# Fitting a minibinder to a DUF2383 domain-containing protein

Our target is a DUF2383 domain-containing protein from Sphingomonas sp. Leaf17, or possibly one domain of it: MADHDHDISTLNGLIETTLDSVDGYTEAAKDAENARFVGLFNDRAAERRQVATTLQQEVRSLGGTPDDDGTVLAGAHRIFLNLKAAVTGRDDKAIVNEVERGEDHIKAKFEKALADTDLTPATRQAIQDAYTSVKQGHDQMRDIKHSMEA

Our starting design is a minibinder of 92 residues: SNANRRRIERLLRELAEAAAKLMEQDLDENELKYFFSGAIDLVRTIRAEGERRVAKKVAPILKRVAEVNIRRGKVIPELLELLKLIREVEAQ

The site is helical. One stretch of the target offers a largely hydrophobic surface, running from V72 and L73 through F80 to A86 and V87. A second, more polar stretch carries R101, H105, K109 and K112. The binder's first helix follows the hydrophobic stretch, and its second helix touches both.

Every structure and binding outcome here comes from a computer prediction, and none has been measured. Each mutant is built on the best design so far and compared with it.

## The surface around target V72 and L73

We begin with A18->V in the binder's first helix, where alanine only grazes target V72 and I79. The predicted effect on affinity is detrimental. Valine rests against target A76 and I79, and binder Q25 reaches target V72. These added contacts don't explain the loss, and A18 stays.

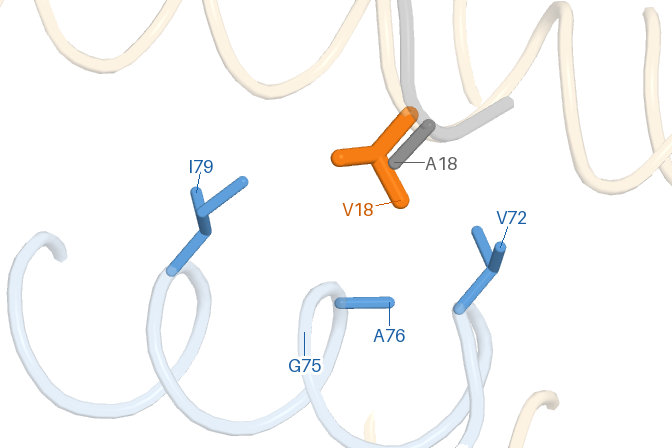
A18->V, with the old side chain in gray, the new one in orange, and target V72, G75, A76 and I79 in blue. Throughout, dashed lines are the polar contacts of just the one model drawn; the text follows the consensus of the predictions, so the two can differ.

Next is E31->D in the second helix. The glutamate lies against target L73, H105 and K109, forming a salt bridge with the lysine. With aspartate in place, the target is predicted to be engaged far better. The salt bridge and the L73 contact survive, and a hydrogen bond to H105 appears. Being one methylene shorter probably puts the carboxylate where it can serve both polar partners. We carry D31 forward.

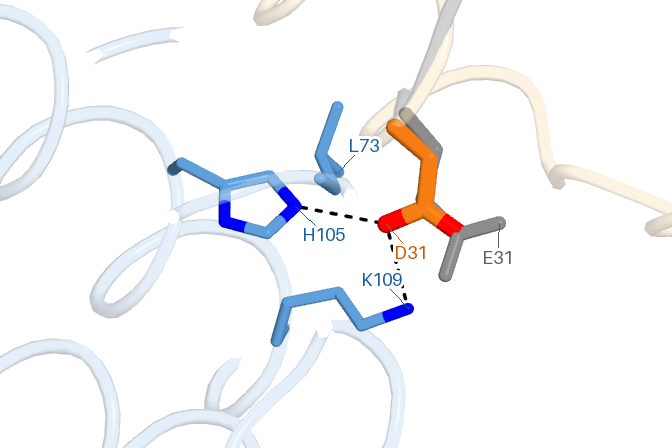
E31->D beside target L73, H105 and K109.

## From target A86 to the middle of the site

Now look at R7->Y in the first helix. The arginine touches target A86 and sits near another positive charge, target R90. The prediction is that this does essentially nothing to binding. Tyrosine keeps the A86 contact and removes the charge, which suggests the repulsion costs little. We keep R7.

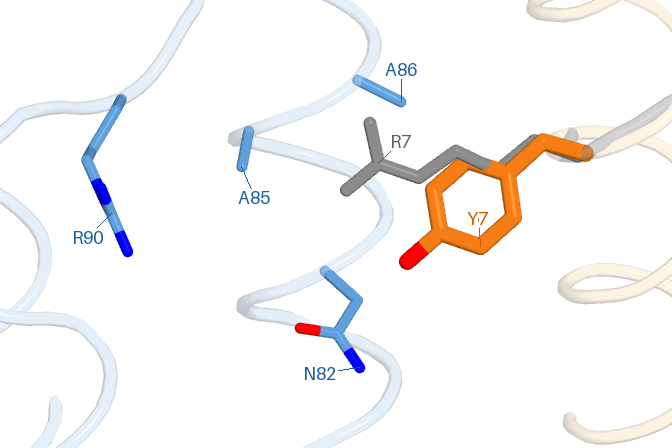
R7->Y with target N82, A85, A86 and R90.

G38->I puts a branched side chain into the second helix, where glycine just brushes target H77, F80 and R101. The short version: binding is expected to be far worse. This mutant cannot be placed reliably on the target, so we have no new contacts to read. Isoleucine may simply not fit between the helices, and G38 stays.

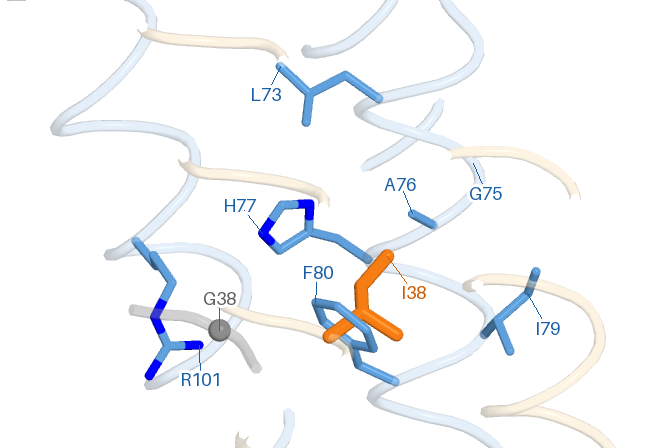
G38->I laid onto the earlier design's pose, near target H77, F80 and R101.

One turn along, binder L42 rests on target F80 and L83. If we introduce L42->F, what we expect to see is steady binding. The ring keeps both partners and adds target K84, while binder L12 meets target L83. Leucine apparently covers this patch well enough, and we retain it.

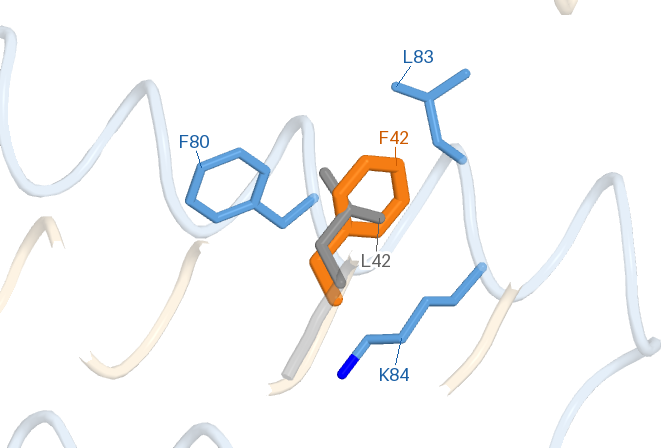
L42->F against target F80, L83 and K84.

Another turn along, binder T45 leans on target K84. When T45->N is introduced, the modelled complex is about as tight as before. Asparagine touches the same lysine, so either small polar residue seems to serve. T45 remains.

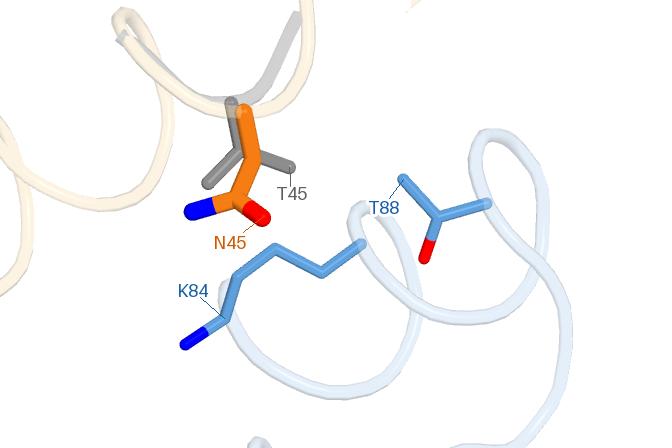
T45->N near target K84 and T88.

F35->I replaces a second-helix ring that contacts target L73, A76 and F80. We expect no real effect on affinity. Isoleucine touches target L73 and H77. Meanwhile, binder A18 gains target A76 and binder L22 loses target L73. The gains and losses may cancel, and we stay with F35.

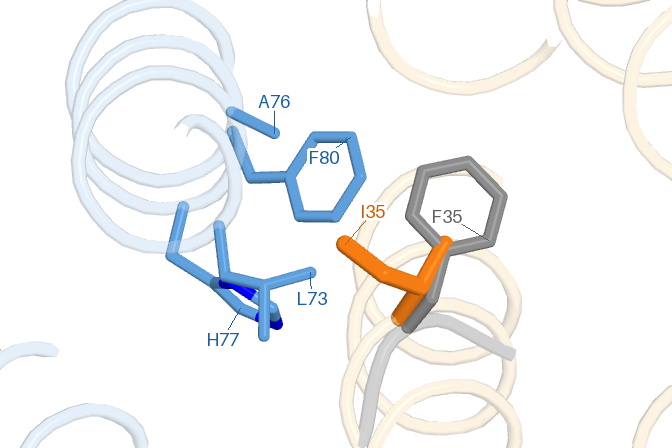
F35->I among target L73, A76, H77 and F80.

## The first helix at target A86

Binder I8 sits against target A86, and I8->L moves the branch in its side chain. With leucine in place, the target is predicted to be engaged about as well as by the best design so far. The A86 contact persists, and binder R7 is no longer close to target R90, again without evident benefit. We keep I8.

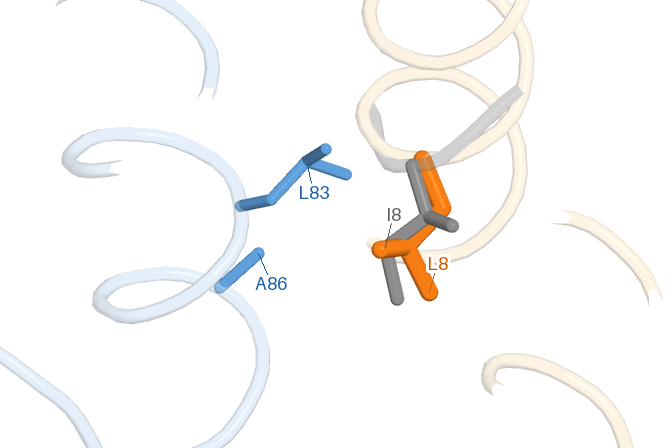
I8->L beside target L83 and A86.

Look next at I8->K, which swaps that same neighbour of target A86 for a charged residue. The computed verdict is little change in binding. Lysine still touches A86, presumably through its hydrocarbon stem, with its charge free to face water. Again I8 stays.

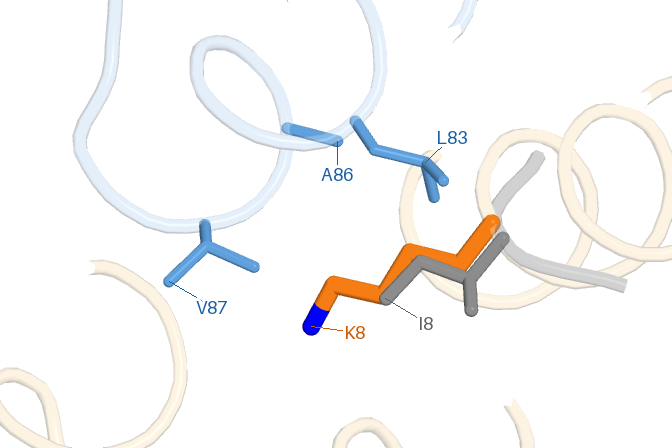
I8->K with target L83, A86 and V87.

## The second helix and the target's polar stretch

G38->Y places a large ring where the binder's glycine skims target H77, F80 and R101. In short, predicted binding is far worse. Tyrosine contacts all three, plus target E98, whose backbone it hydrogen bonds. But binder Y34 trades its backbone hydrogen bond with target H77 for a different bond to that residue, and binder F35 loses target A76. The ring probably makes room by disturbing its neighbours, so we keep glycine.

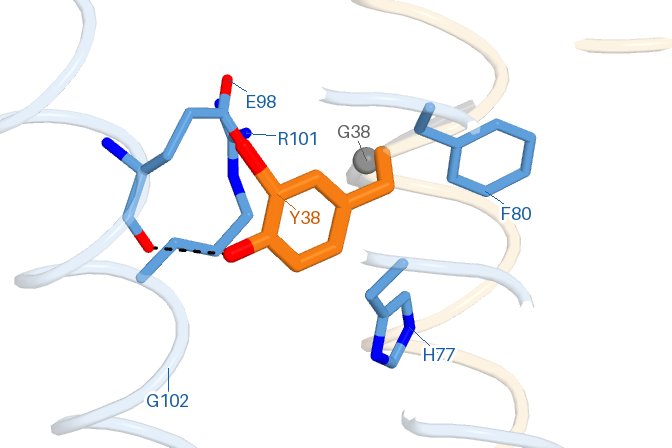
G38->Y among target H77, F80, E98, R101 and G102.

Near the start of the second helix, binder N30 makes only faint contact with target H105, A108, K109 and K112 in the best design so far. If we introduce N30->I, the prediction is tighter binding. Isoleucine nestles against A108, K109 and K112. Remember that lysine has a long nonpolar stem: two of them beside an alanine likely make a hydrophobic ledge. We carry I30 forward with D31.

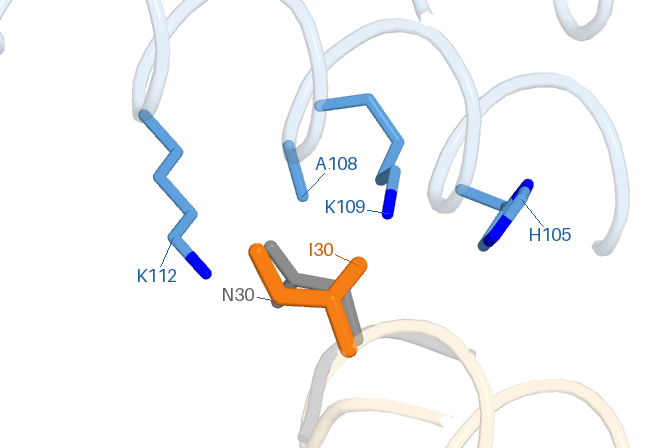
N30->I beside target H105, A108, K109 and K112.

## Along the target's hydrophobic stretch

We return to binder R7, resting on target A86. When R7->N is introduced, the computed complex is scarcely different in strength. The shorter asparagine hardly reaches A86, suggesting that this contact contributes little. R7 stays.

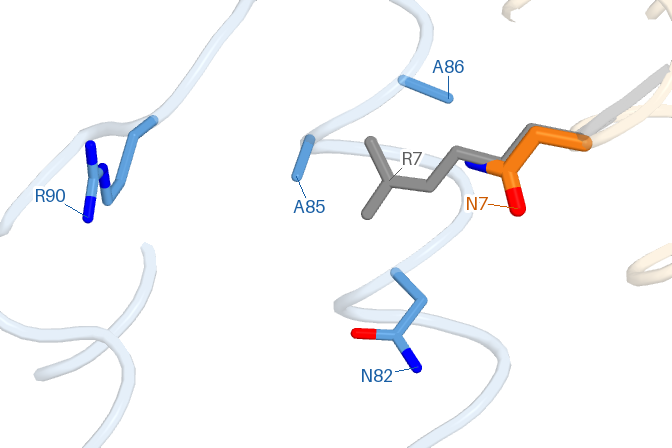
R7->N near target N82, A85, A86 and R90.

L42->Y changes the binder leucine lying on target F80 and L83. The expected effect on affinity is detrimental. Tyrosine touches those residues and target K84, just as phenylalanine does, and binder L11 gains target I79. The hydroxyl may be the problem, a polar group without a partner on a greasy patch, although the two rings are tested in slightly different designs. We keep L42.

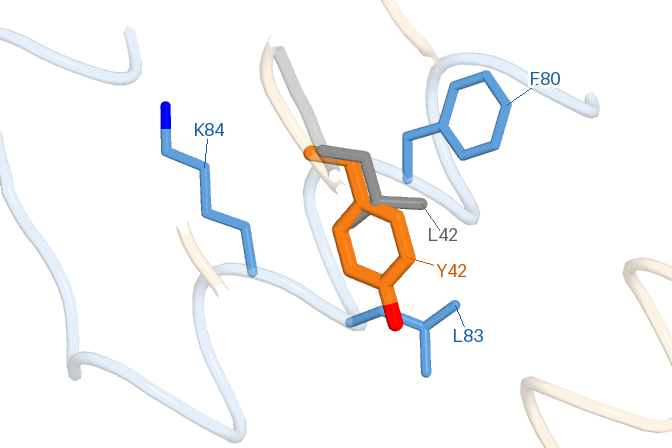
L42->Y against target F80, L83 and K84.

A18->I enlarges the first-helix alanine, now in glancing contact with target V72, A76 and I79. With isoleucine in place, the target is held about equally well in the prediction. It settles against all three and target G75, for no clear gain, so A18 stays. Since the smaller valine fares worse, size alone can't explain this position.

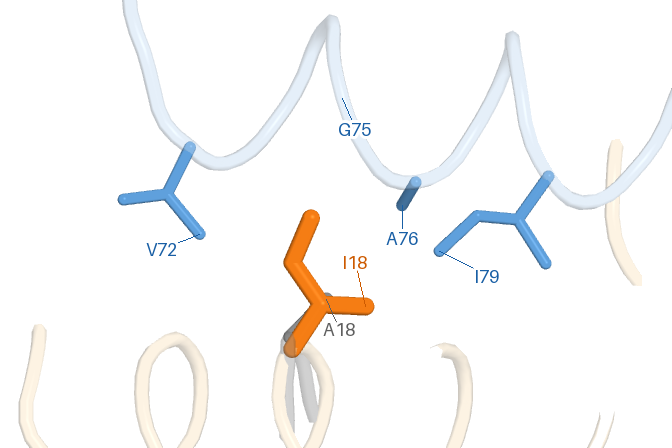
A18->I with target V72, G75, A76 and I79.

Now consider L22->M, one turn further on, where leucine covers target V72 and L73. The predicted call is unchanged binding. Methionine covers the same pair, while L62 in the binder's third helix loses target F80. Either hydrophobic side chain seems adequate, and L22 remains.

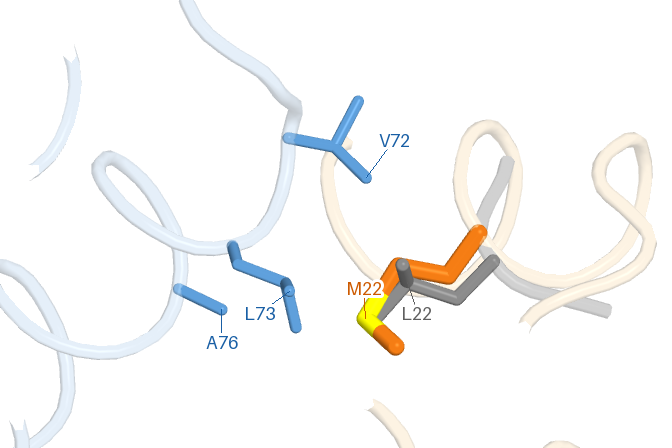
L22->M beside target V72, L73 and A76.

I46->M alters a second-helix residue that only just reaches target V87. The short version is that we expect no change in binding. Methionine extends to lie against target K84 and V87, but contacts this near the rim may be worth little. We keep I46.

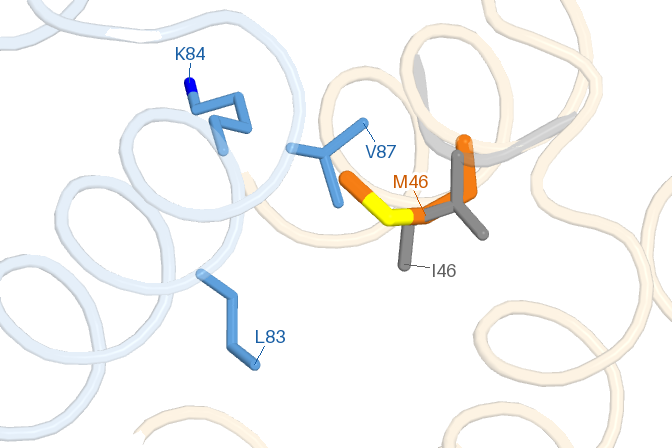
I46->M near target L83, K84 and V87.

## Facing target F80

Binder A39 sets its methyl group against target F80. If we introduce A39->G, modelled binding holds steady. Most of that contact disappears, while binder L42 picks up target K84, perhaps in compensation. A39 stays.

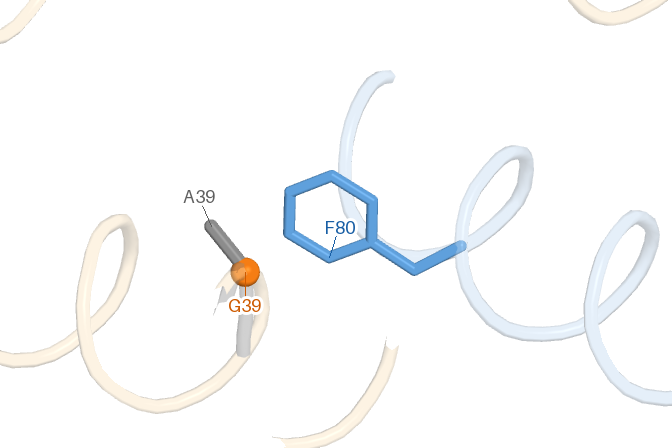
A39->G opposite target F80.

Next door, binder G38 lightly touches target H77, F80 and R101. When G38->P is introduced, the complex is predicted to be weaker. Proline presses on all three, binder S37 hydrogen bonds to R101, and binder L12 and L42 gain target L83 and K84, respectively. Yet binder Y34 loses its backbone hydrogen bond with H77, and binder D41 its salt bridge with R101. Added bulk again seems to upset a close fit, and proline may also strain the helix. We keep G38.

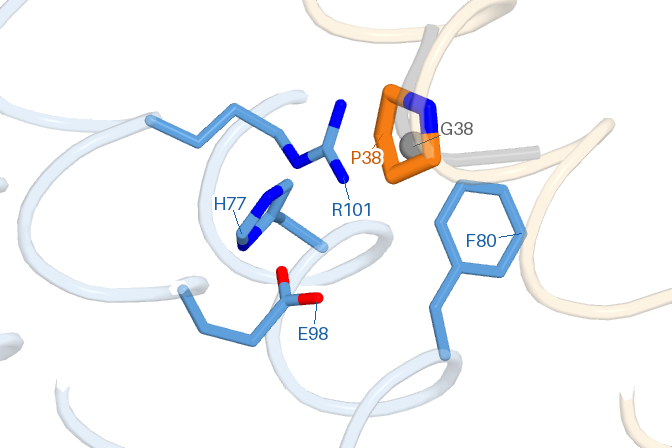
G38->P among target H77, F80, E98 and R101.

## The whole interface

The best design overall carries E31->D and N30->I. Its interface is modelled with confidence, and it is predicted to bind far better than the starting design: SNANRRRIERLLRELAEAAAKLMEQDLDEIDLKYFFSGAIDLVRTIRAEGERRVAKKVAPILKRVAEVNIRRGKVIPELLELLKLIREVEAQ

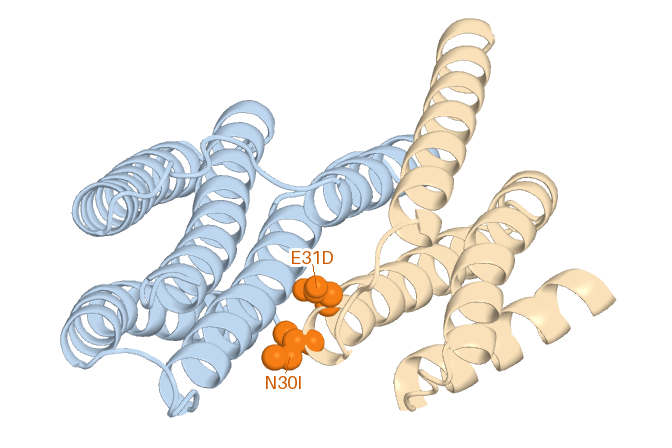
The final complex, with the target in pale blue, the binder in pale orange, and the changed side chains I30 and D31 as orange spheres.

So what does this target want? At its polar stretch, the predictions favor a short acid at binder position 31, pairing with target H105 and K109, and a hydrophobic side chain at 30, against target A108 and the neighbouring lysines. Binder Y34 spans the two stretches, while binder D28 and D41 supply salt bridges, though no mutant tests these three.

Along the hydrophobic stretch, the predictions favor keeping nonpolar side chains at binder positions 22, 35 and 42, with some freedom of shape. Alanine suffices at 18, and positions 7, 8, 39, 45 and 46 tolerate the mutations tried without gaining from them.

They argue against valine at 18, tyrosine at 42 and, most strongly, added bulk at 38. There they favor glycine, probably because it lets the binder's helix lie close against target H77, F80 and R101.